# Nanobody variants against a Maricaulaceae HPt domain-containing protein

The target was an HPt domain-containing protein from Maricaulaceae.

Target sequence: MLDDNRTGADTALLDGAHLHRYTGGDIALEVELYGLLRGQIISTLDALARAGNDAVLWQRLIHTLKGAARGVGAMALGEVCAAQENQPGDPAAITAIRAVAGQTLEAIDTELERRAA

Starting nanobody, numbered sequentially along the chain: DVQLVESGGGLVQPGGSLRLSCAASGFTFSLLYTGWFRQAPGKEREFIGAISPFKGRTYYAISERGRFTISRDNSKNTLYLQMNSLRPEDTAVYYCAASSGGYRGRYRPSQYDYWGQGTLVTVSS

This is the structural model for those sequences.
Amino acid sequence: MLDDNRTGADTALLDGAHLHRYTGGDIALEVELYGLLRGQIISTLDALARAGNDAVLWQRLIHTLKGAARGVGAMALGEVCAAQENQPGDPAAITAIRAVAGQTLEAIDTELERRAA
Amino acid sequence: DVQLVESGGGLVQPGGSLRLSCAASGFTFSLLYTGWFRQAPGKEREFIGAISPFKGRTYYAISERGRFTISRDNSKNTLYLQMNSLRPEDTAVYYCAASSGGYRGRYRPSQYDYWGQGTLVTVSS
Repeated sequence: MLDDNRTGADTALLDGAHLHRYTGGDIALEVELYGLLRGQIISTLDALARAGNDAVLWQRLIHTLKGAARGVGAMALGEVCAAQENQPGDPAAITAIRAVAGQTLEAIDTELERRAA
Repeated sequence: DVQLVESGGGLVQPGGSLRLSCAASGFTFSLLYTGWFRQAPGKEREFIGAISPFKGRTYYAISERGRFTISRDNSKNTLYLQMNSLRPEDTAVYYCAASSGGYRGRYRPSQYDYWGQGTLVTVSS
């Protein structure tokens, strides 16, 4: 359900209108996509922590997360991924991605809880 | 990669109390839903309760009837289970677990991706 006003919501973190257009209004599909993104955020963060300075693996992991985030409407996560794509193993890059990912995960959890109520 | 290790199990008298700890490691632990399960011999794993990663909301199985309290300290990467008024029926192996899947199905073992090895709690006079 798109909240037109988004009172208390940050659409840069989770753009519900984007996802609603993408799914053609299929609410069950939206819930599924949020869940899939949640799992992918966690698995990618773990993989990034193990990747070290392997530039090919780093870029592949970030490129995949960037696309998944943008597809679901998690635009801030997509932006930080784009910004850090060429910074393999940089502790500042990992920290930046994790910070926005945490905010994105909290937004997903809040939205899924709202829909279950 | 998240790893979980339970401790604090042992022998306790009926009516007693015990605090279990779950030491966690891993880059993403603070982002996961976490919880406690137990398994008595010959039975399926039973949900005790869970705690959400961001707001610390707790969810308990109705059967525990307020005797158990789950808490979590992200600064120590540790999940706790405080058990009070213990009964012989509480005898089981206790497991901590973590889920990347979020809010849905948090009471189901199949929704948890990471498990500790378990710690045995025996309640007996």

All structures and binding effects were predicted by computation, and none was measured.

## 1. Position 28

Mutating the nanobody from T to I at position 28, in CDR1, left performance in silico about level. I28 still touched target L45 and D46 but lost the I42 contact and, lacking a hydroxyl, the hydrogen bond to D46. That bond therefore appeared dispensable. The starting design remained the parent sequence.

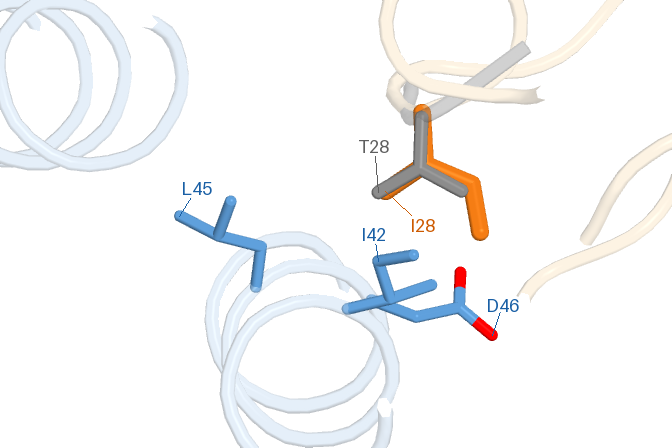
T to I at position 28, with the old side chain gray, the new one orange and target I42, L45 and D46 blue. Dashes in these pictures mark polar contacts in a single prediction; the discussion ignores those that don't recur across predictions.

## 2. Position 104

The variant with R to Y at position 104, in CDR3, outperformed the parent sequence in silico. Arginine had contacted target V31, whereas tyrosine reached both V31 and L112. An aromatic ring probably suited these aliphatic residues better than a charged group. The mutation was carried forward.

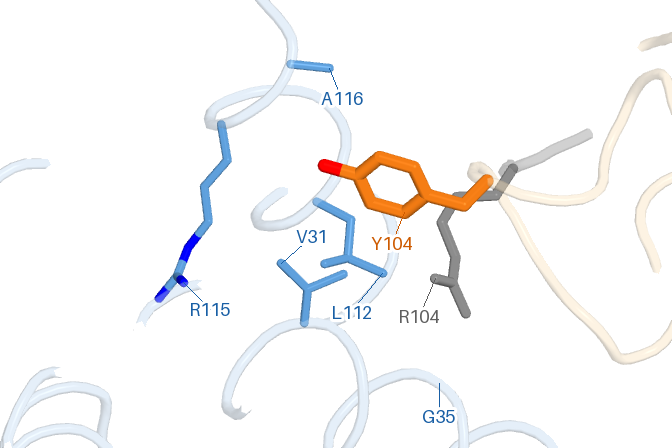
R to Y at position 104, near target V31, L112 and A116.

## 3. Positions 31 and 33

Combining L to W at position 31 with Y to K at position 33, both in CDR1, underperformed heavily in silico and was discarded. Binder L31 had rested against target I42 and L105, while Y33 had engaged target R38 and E113. The variant could not be placed reliably, so no new contacts explained the decline.

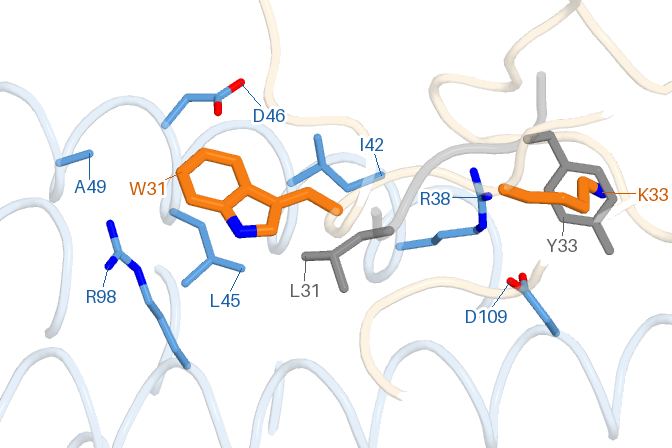
L to W at position 31 and Y to K at position 33, near target R38, I42 and R98.

## 4. Positions 59 and 100

With Y to K at position 59 (CDR2) and S to Y at position 100 (CDR3), the nanobody greatly underperformed in silico. K59 lost a marginal contact with target E113, while Y100 retained serine's interactions with target R38 and I42. Elsewhere, binder Y33 lost its hydrogen bond to E113, and binder L31 and Y103 lost packing, suggesting a wider disturbance. Neither mutation was kept.

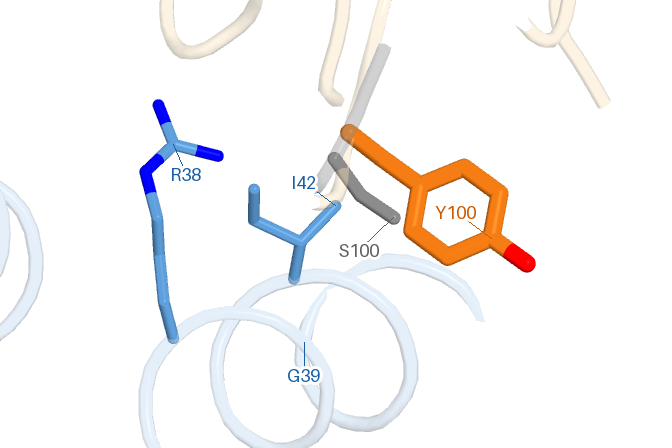
S to Y at position 100, beside target R38, G39 and I42.

## 5. Position 100

S to T at position 100 underperformed in silico, leaving the parent sequence in place. Threonine preserved the backbone hydrogen bond to target R38 and the I42 contact. Binder Y59 gained a hydrogen bond to target E113, but binder L31 and F54 lost packing against target I42 and D109, respectively. These mixed shifts offered no clear explanation.

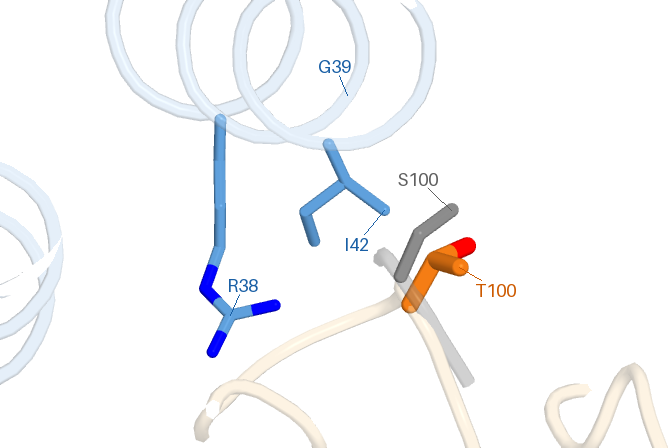
S to T at position 100, beside target R38, G39 and I42.

## 6. Position 33

The variant carrying Y to N at position 33 underperformed in silico and was dropped. Tyrosine had lain against target R38 and hydrogen-bonded to E113, whereas asparagine only grazed R38 and D109. It was probably too short, and new contacts from binder Y59 and Y103 apparently did not compensate.

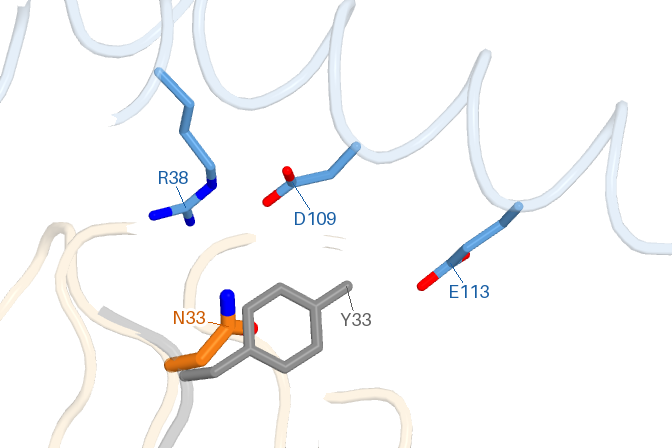
Y to N at position 33, with target R38, D109 and E113.

## 7. Position 100

Changing S to F at position 100 gave a variant that underperformed in silico. Phenylalanine kept the interactions with target R38 and I42 and added G39, while binder L31 lost contact with I42. Bulk here may have unsettled the neighboring loop. The parent sequence was retained.

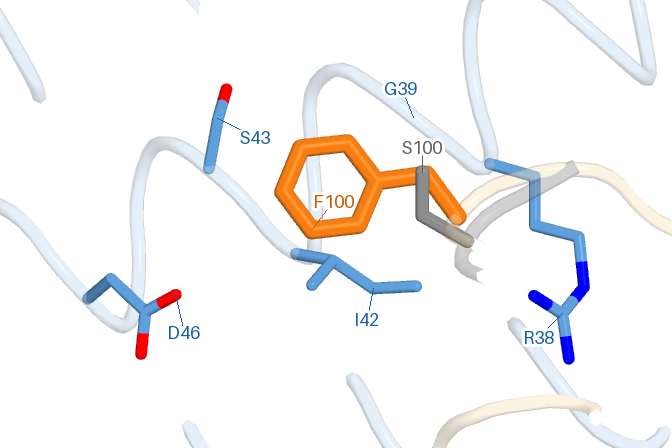
S to F at position 100, near target R38, G39 and I42.

## 8. Positions 54 and 104

F to Y at position 54, in CDR2, together with Y to R at position 104, underperformed sharply in silico. Y54 kept its packing and added hydrogen bonds to target D109 and the L105 backbone. However, R104 lost target V31 and L112, and CDR1 lost interactions with target R38. Undoing the earlier gain at 104 probably contributed, although Y54 was never tested alone. Both mutations were dropped.

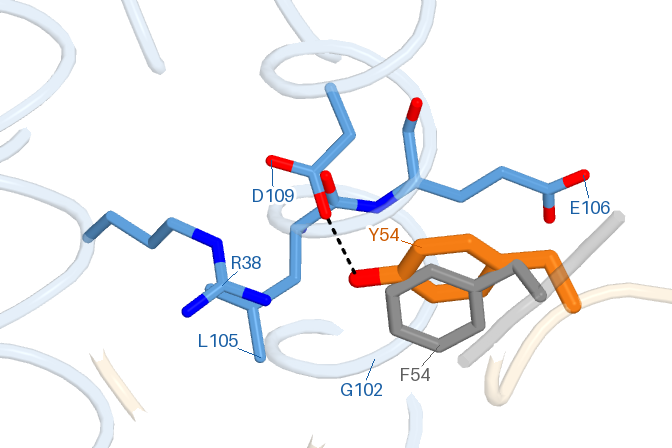
F to Y at position 54, against target L105, E106 and D109.

## 9. Positions 27 and 104

Pairing F to W at position 27, in CDR1, with Y to W at position 104 underperformed by a wide margin in silico and was not adopted. Both tryptophans kept their predecessors' contacts, and W104 added target A116. Only the contact between binder T28 and target I42 disappeared, leaving so large a decline unexplained.

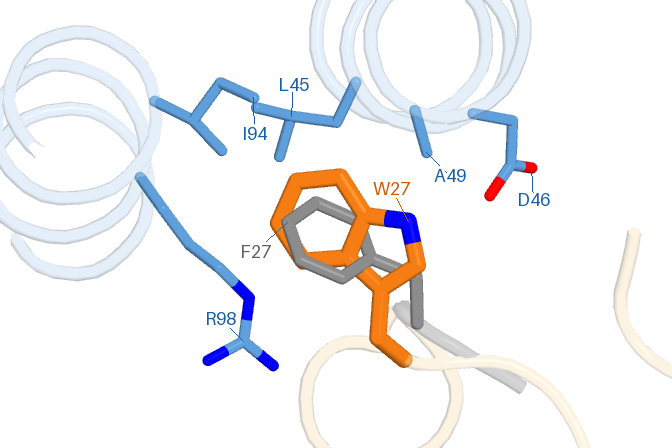
F to W at position 27, among target L45, A49, I94 and R98.

## 10. Positions 27 and 52

The variant with F to G at position 27 and S to K at position 52, in CDR2, severely underperformed in silico. No dependable binding orientation emerged. Binder F27 had nestled against target L45, A49, I94 and R98, whereas S52 had made no stable contact. Losing the ring was a plausible cause, though lysine could have contributed. The parent sequence stood.

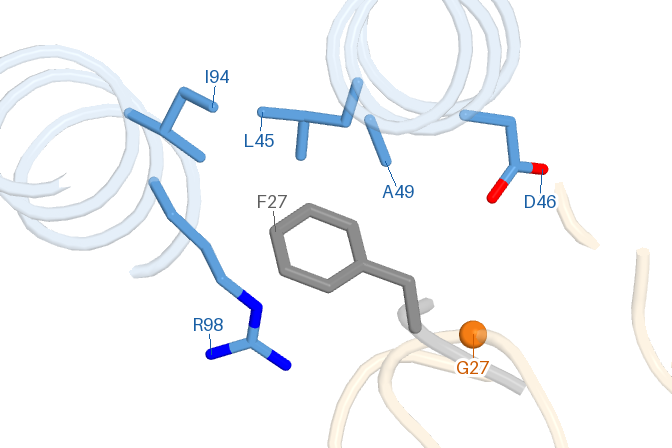
F to G at position 27, overlaid on the parent's pose, with target L45, A49, I94 and R98.

## 11. Positions 31 and 57

Together, L to F at position 31 and R to T at position 57, in CDR2, outperformed the parent sequence in silico. F31 kept target L105 and the backbone hydrogen bond to R38, and exchanged I42 for L45, R98 and G102. T57 gave up arginine's salt bridge to target E113. Broader nonpolar packing may have helped, but the mutations were not separated. Both were carried forward.

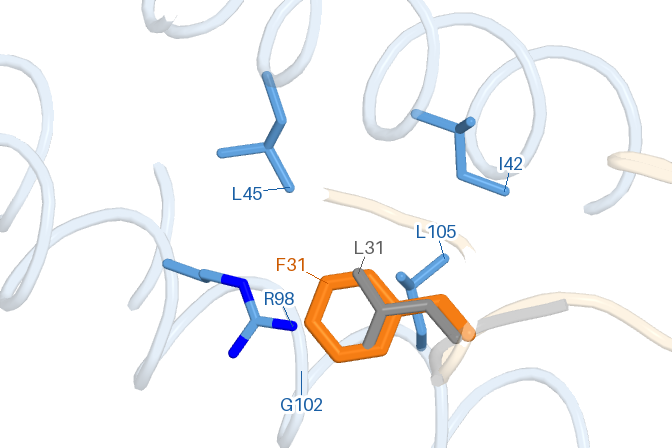
L to F at position 31, among target I42, L45, R98, G102 and L105.

## 12. Position 100

On the updated parent sequence, S to T at position 100 made little difference in silico and was not retained. Its interactions with target R38 and I42 matched serine's. Neighboring contacts survived this time, suggesting that the effect depended on the surrounding sequence.

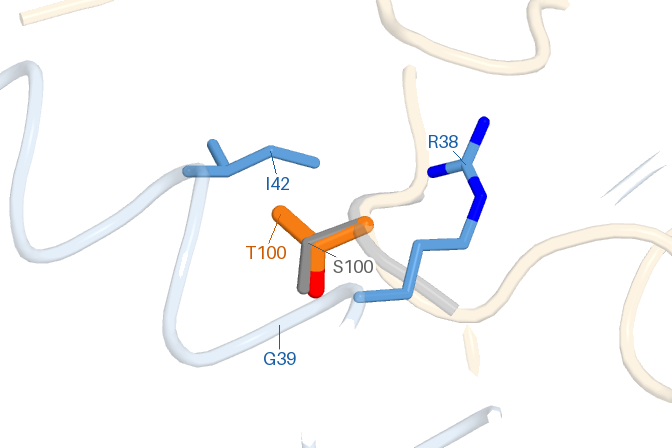
S to T at position 100, with target R38, G39 and I42.

## 13. Position 102

G to T at position 102 of the nanobody, in CDR3, roughly matched the parent sequence in silico. Glycine had brushed target R38, whereas threonine leaned on target L112. The added packing brought no evident benefit, and glycine stayed.

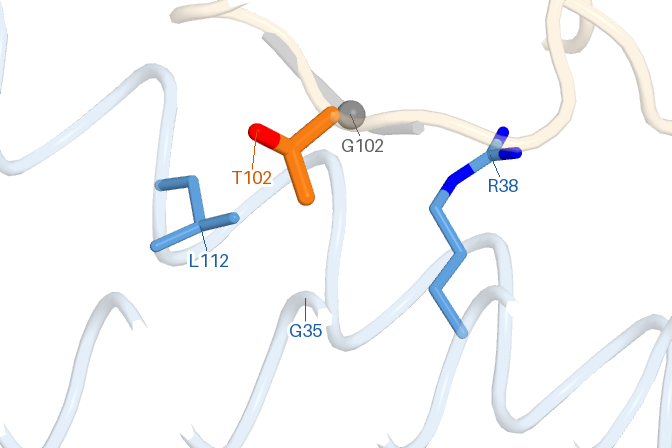
G to T at position 102, near target G35, R38 and L112.

## 14. Position 31

With F to R at position 31, the nanobody underperformed drastically in silico, and the mutation was rejected. The modelled orientation became uncertain. Phenylalanine had covered target L45, R98, G102 and L105, and a positive charge was probably ill suited to this largely nonpolar patch bordered by arginine.

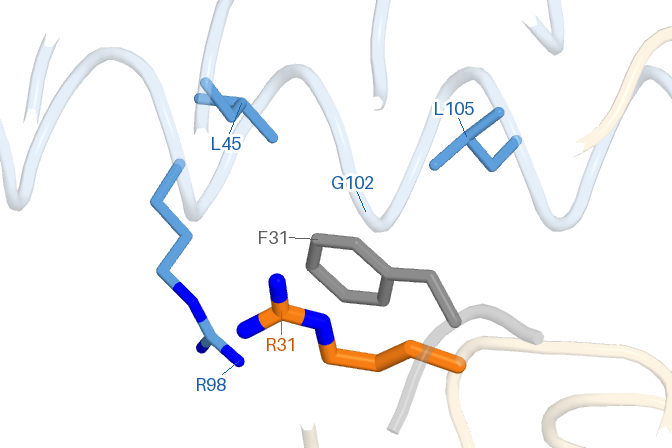
F to R at position 31, overlaid on the parent's pose, with target L45, R98, G102 and L105.

## 15. Position 101

G to E at position 101, in CDR3, underperformed in silico and was not kept. A faint contact with target R38 gave way to packing against G39, and binder F31 and Y103 also gained contacts. These gains did not explain the result, though the loop may have needed glycine's flexibility.

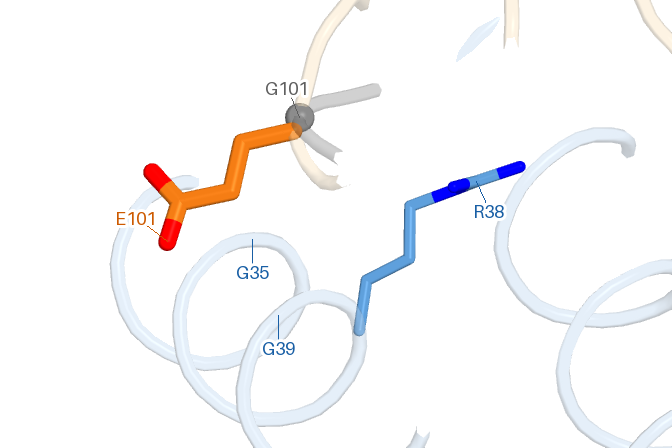
G to E at position 101, beside target G35, R38 and G39.

## 16. Positions 100 and 103

The CDR3 variant with S to T at position 100 and Y to V at position 103 outperformed the parent sequence in silico, and both mutations were kept. T100 preserved serine's contacts, while V103 added target L112 to E113 and A116. Binder F31 gained target I42, and Y104 hydrogen-bonded to the backbone of target A116. Because T100 alone had been neutral on this parent, the smaller valine probably improved the fit, by itself or together with threonine.

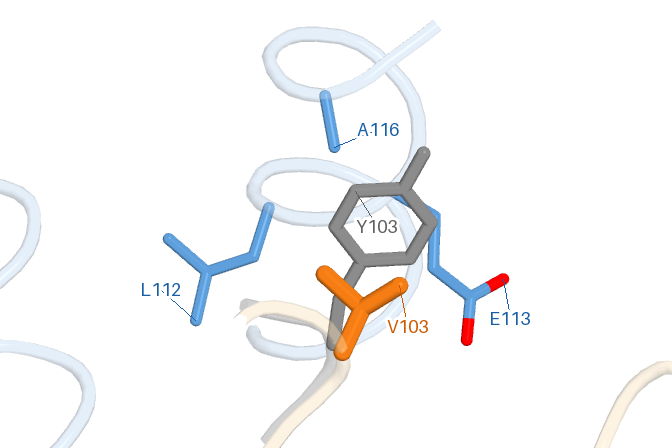
Y to V at position 103, against target L112, E113 and A116.

## Final design and target preferences

Variant 16 was the best overall and far outperformed the starting nanobody in silico. It carried F31, T57, T100, V103 and Y104, and its interface was predicted with confidence.

Final sequence: DVQLVESGGGLVQPGGSLRLSCAASGFTFSFLYTGWFRQAPGKEREFIGAISPFKGTTYYAISERGRFTISRDNSKNTLYLQMNSLRPEDTAVYYCAASTGGVYGRYRPSQYDYWGQGTLVTVSS

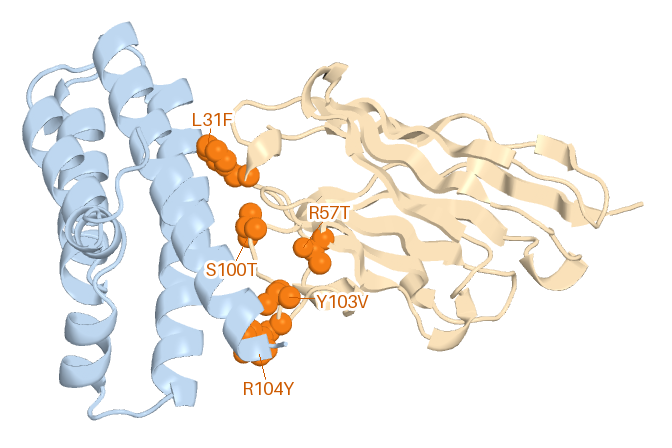
The final complex, with the target pale blue, the nanobody pale orange and side chains differing from the start as orange spheres.

The predictions favored nonpolar coverage of two patches on the target's helices. At the first, phenylalanines at binder positions 27 and 31 covered target I42, L45, A49, I94, R98 and L105, with binder F54 alongside. At the second, a compact hydrophobic residue at binder position 103 and tyrosine at 104 covered target V31, L112 and A116. Between them, the models preferred tyrosine at binder position 33 to span target R38 and E113, with serine or threonine at 100 and glycine at 101, where the final loop made backbone hydrogen bonds to R38.

The predictions disfavored arginine at binder position 31, a short side chain at 33, aromatics at 100 and glutamate at 101. Glycine or tryptophan at 27 also fared poorly, though only tested in pairs. The polar contacts from binder positions 28 and 57 appeared expendable, and extra contacts alone did not ensure stronger predicted binding.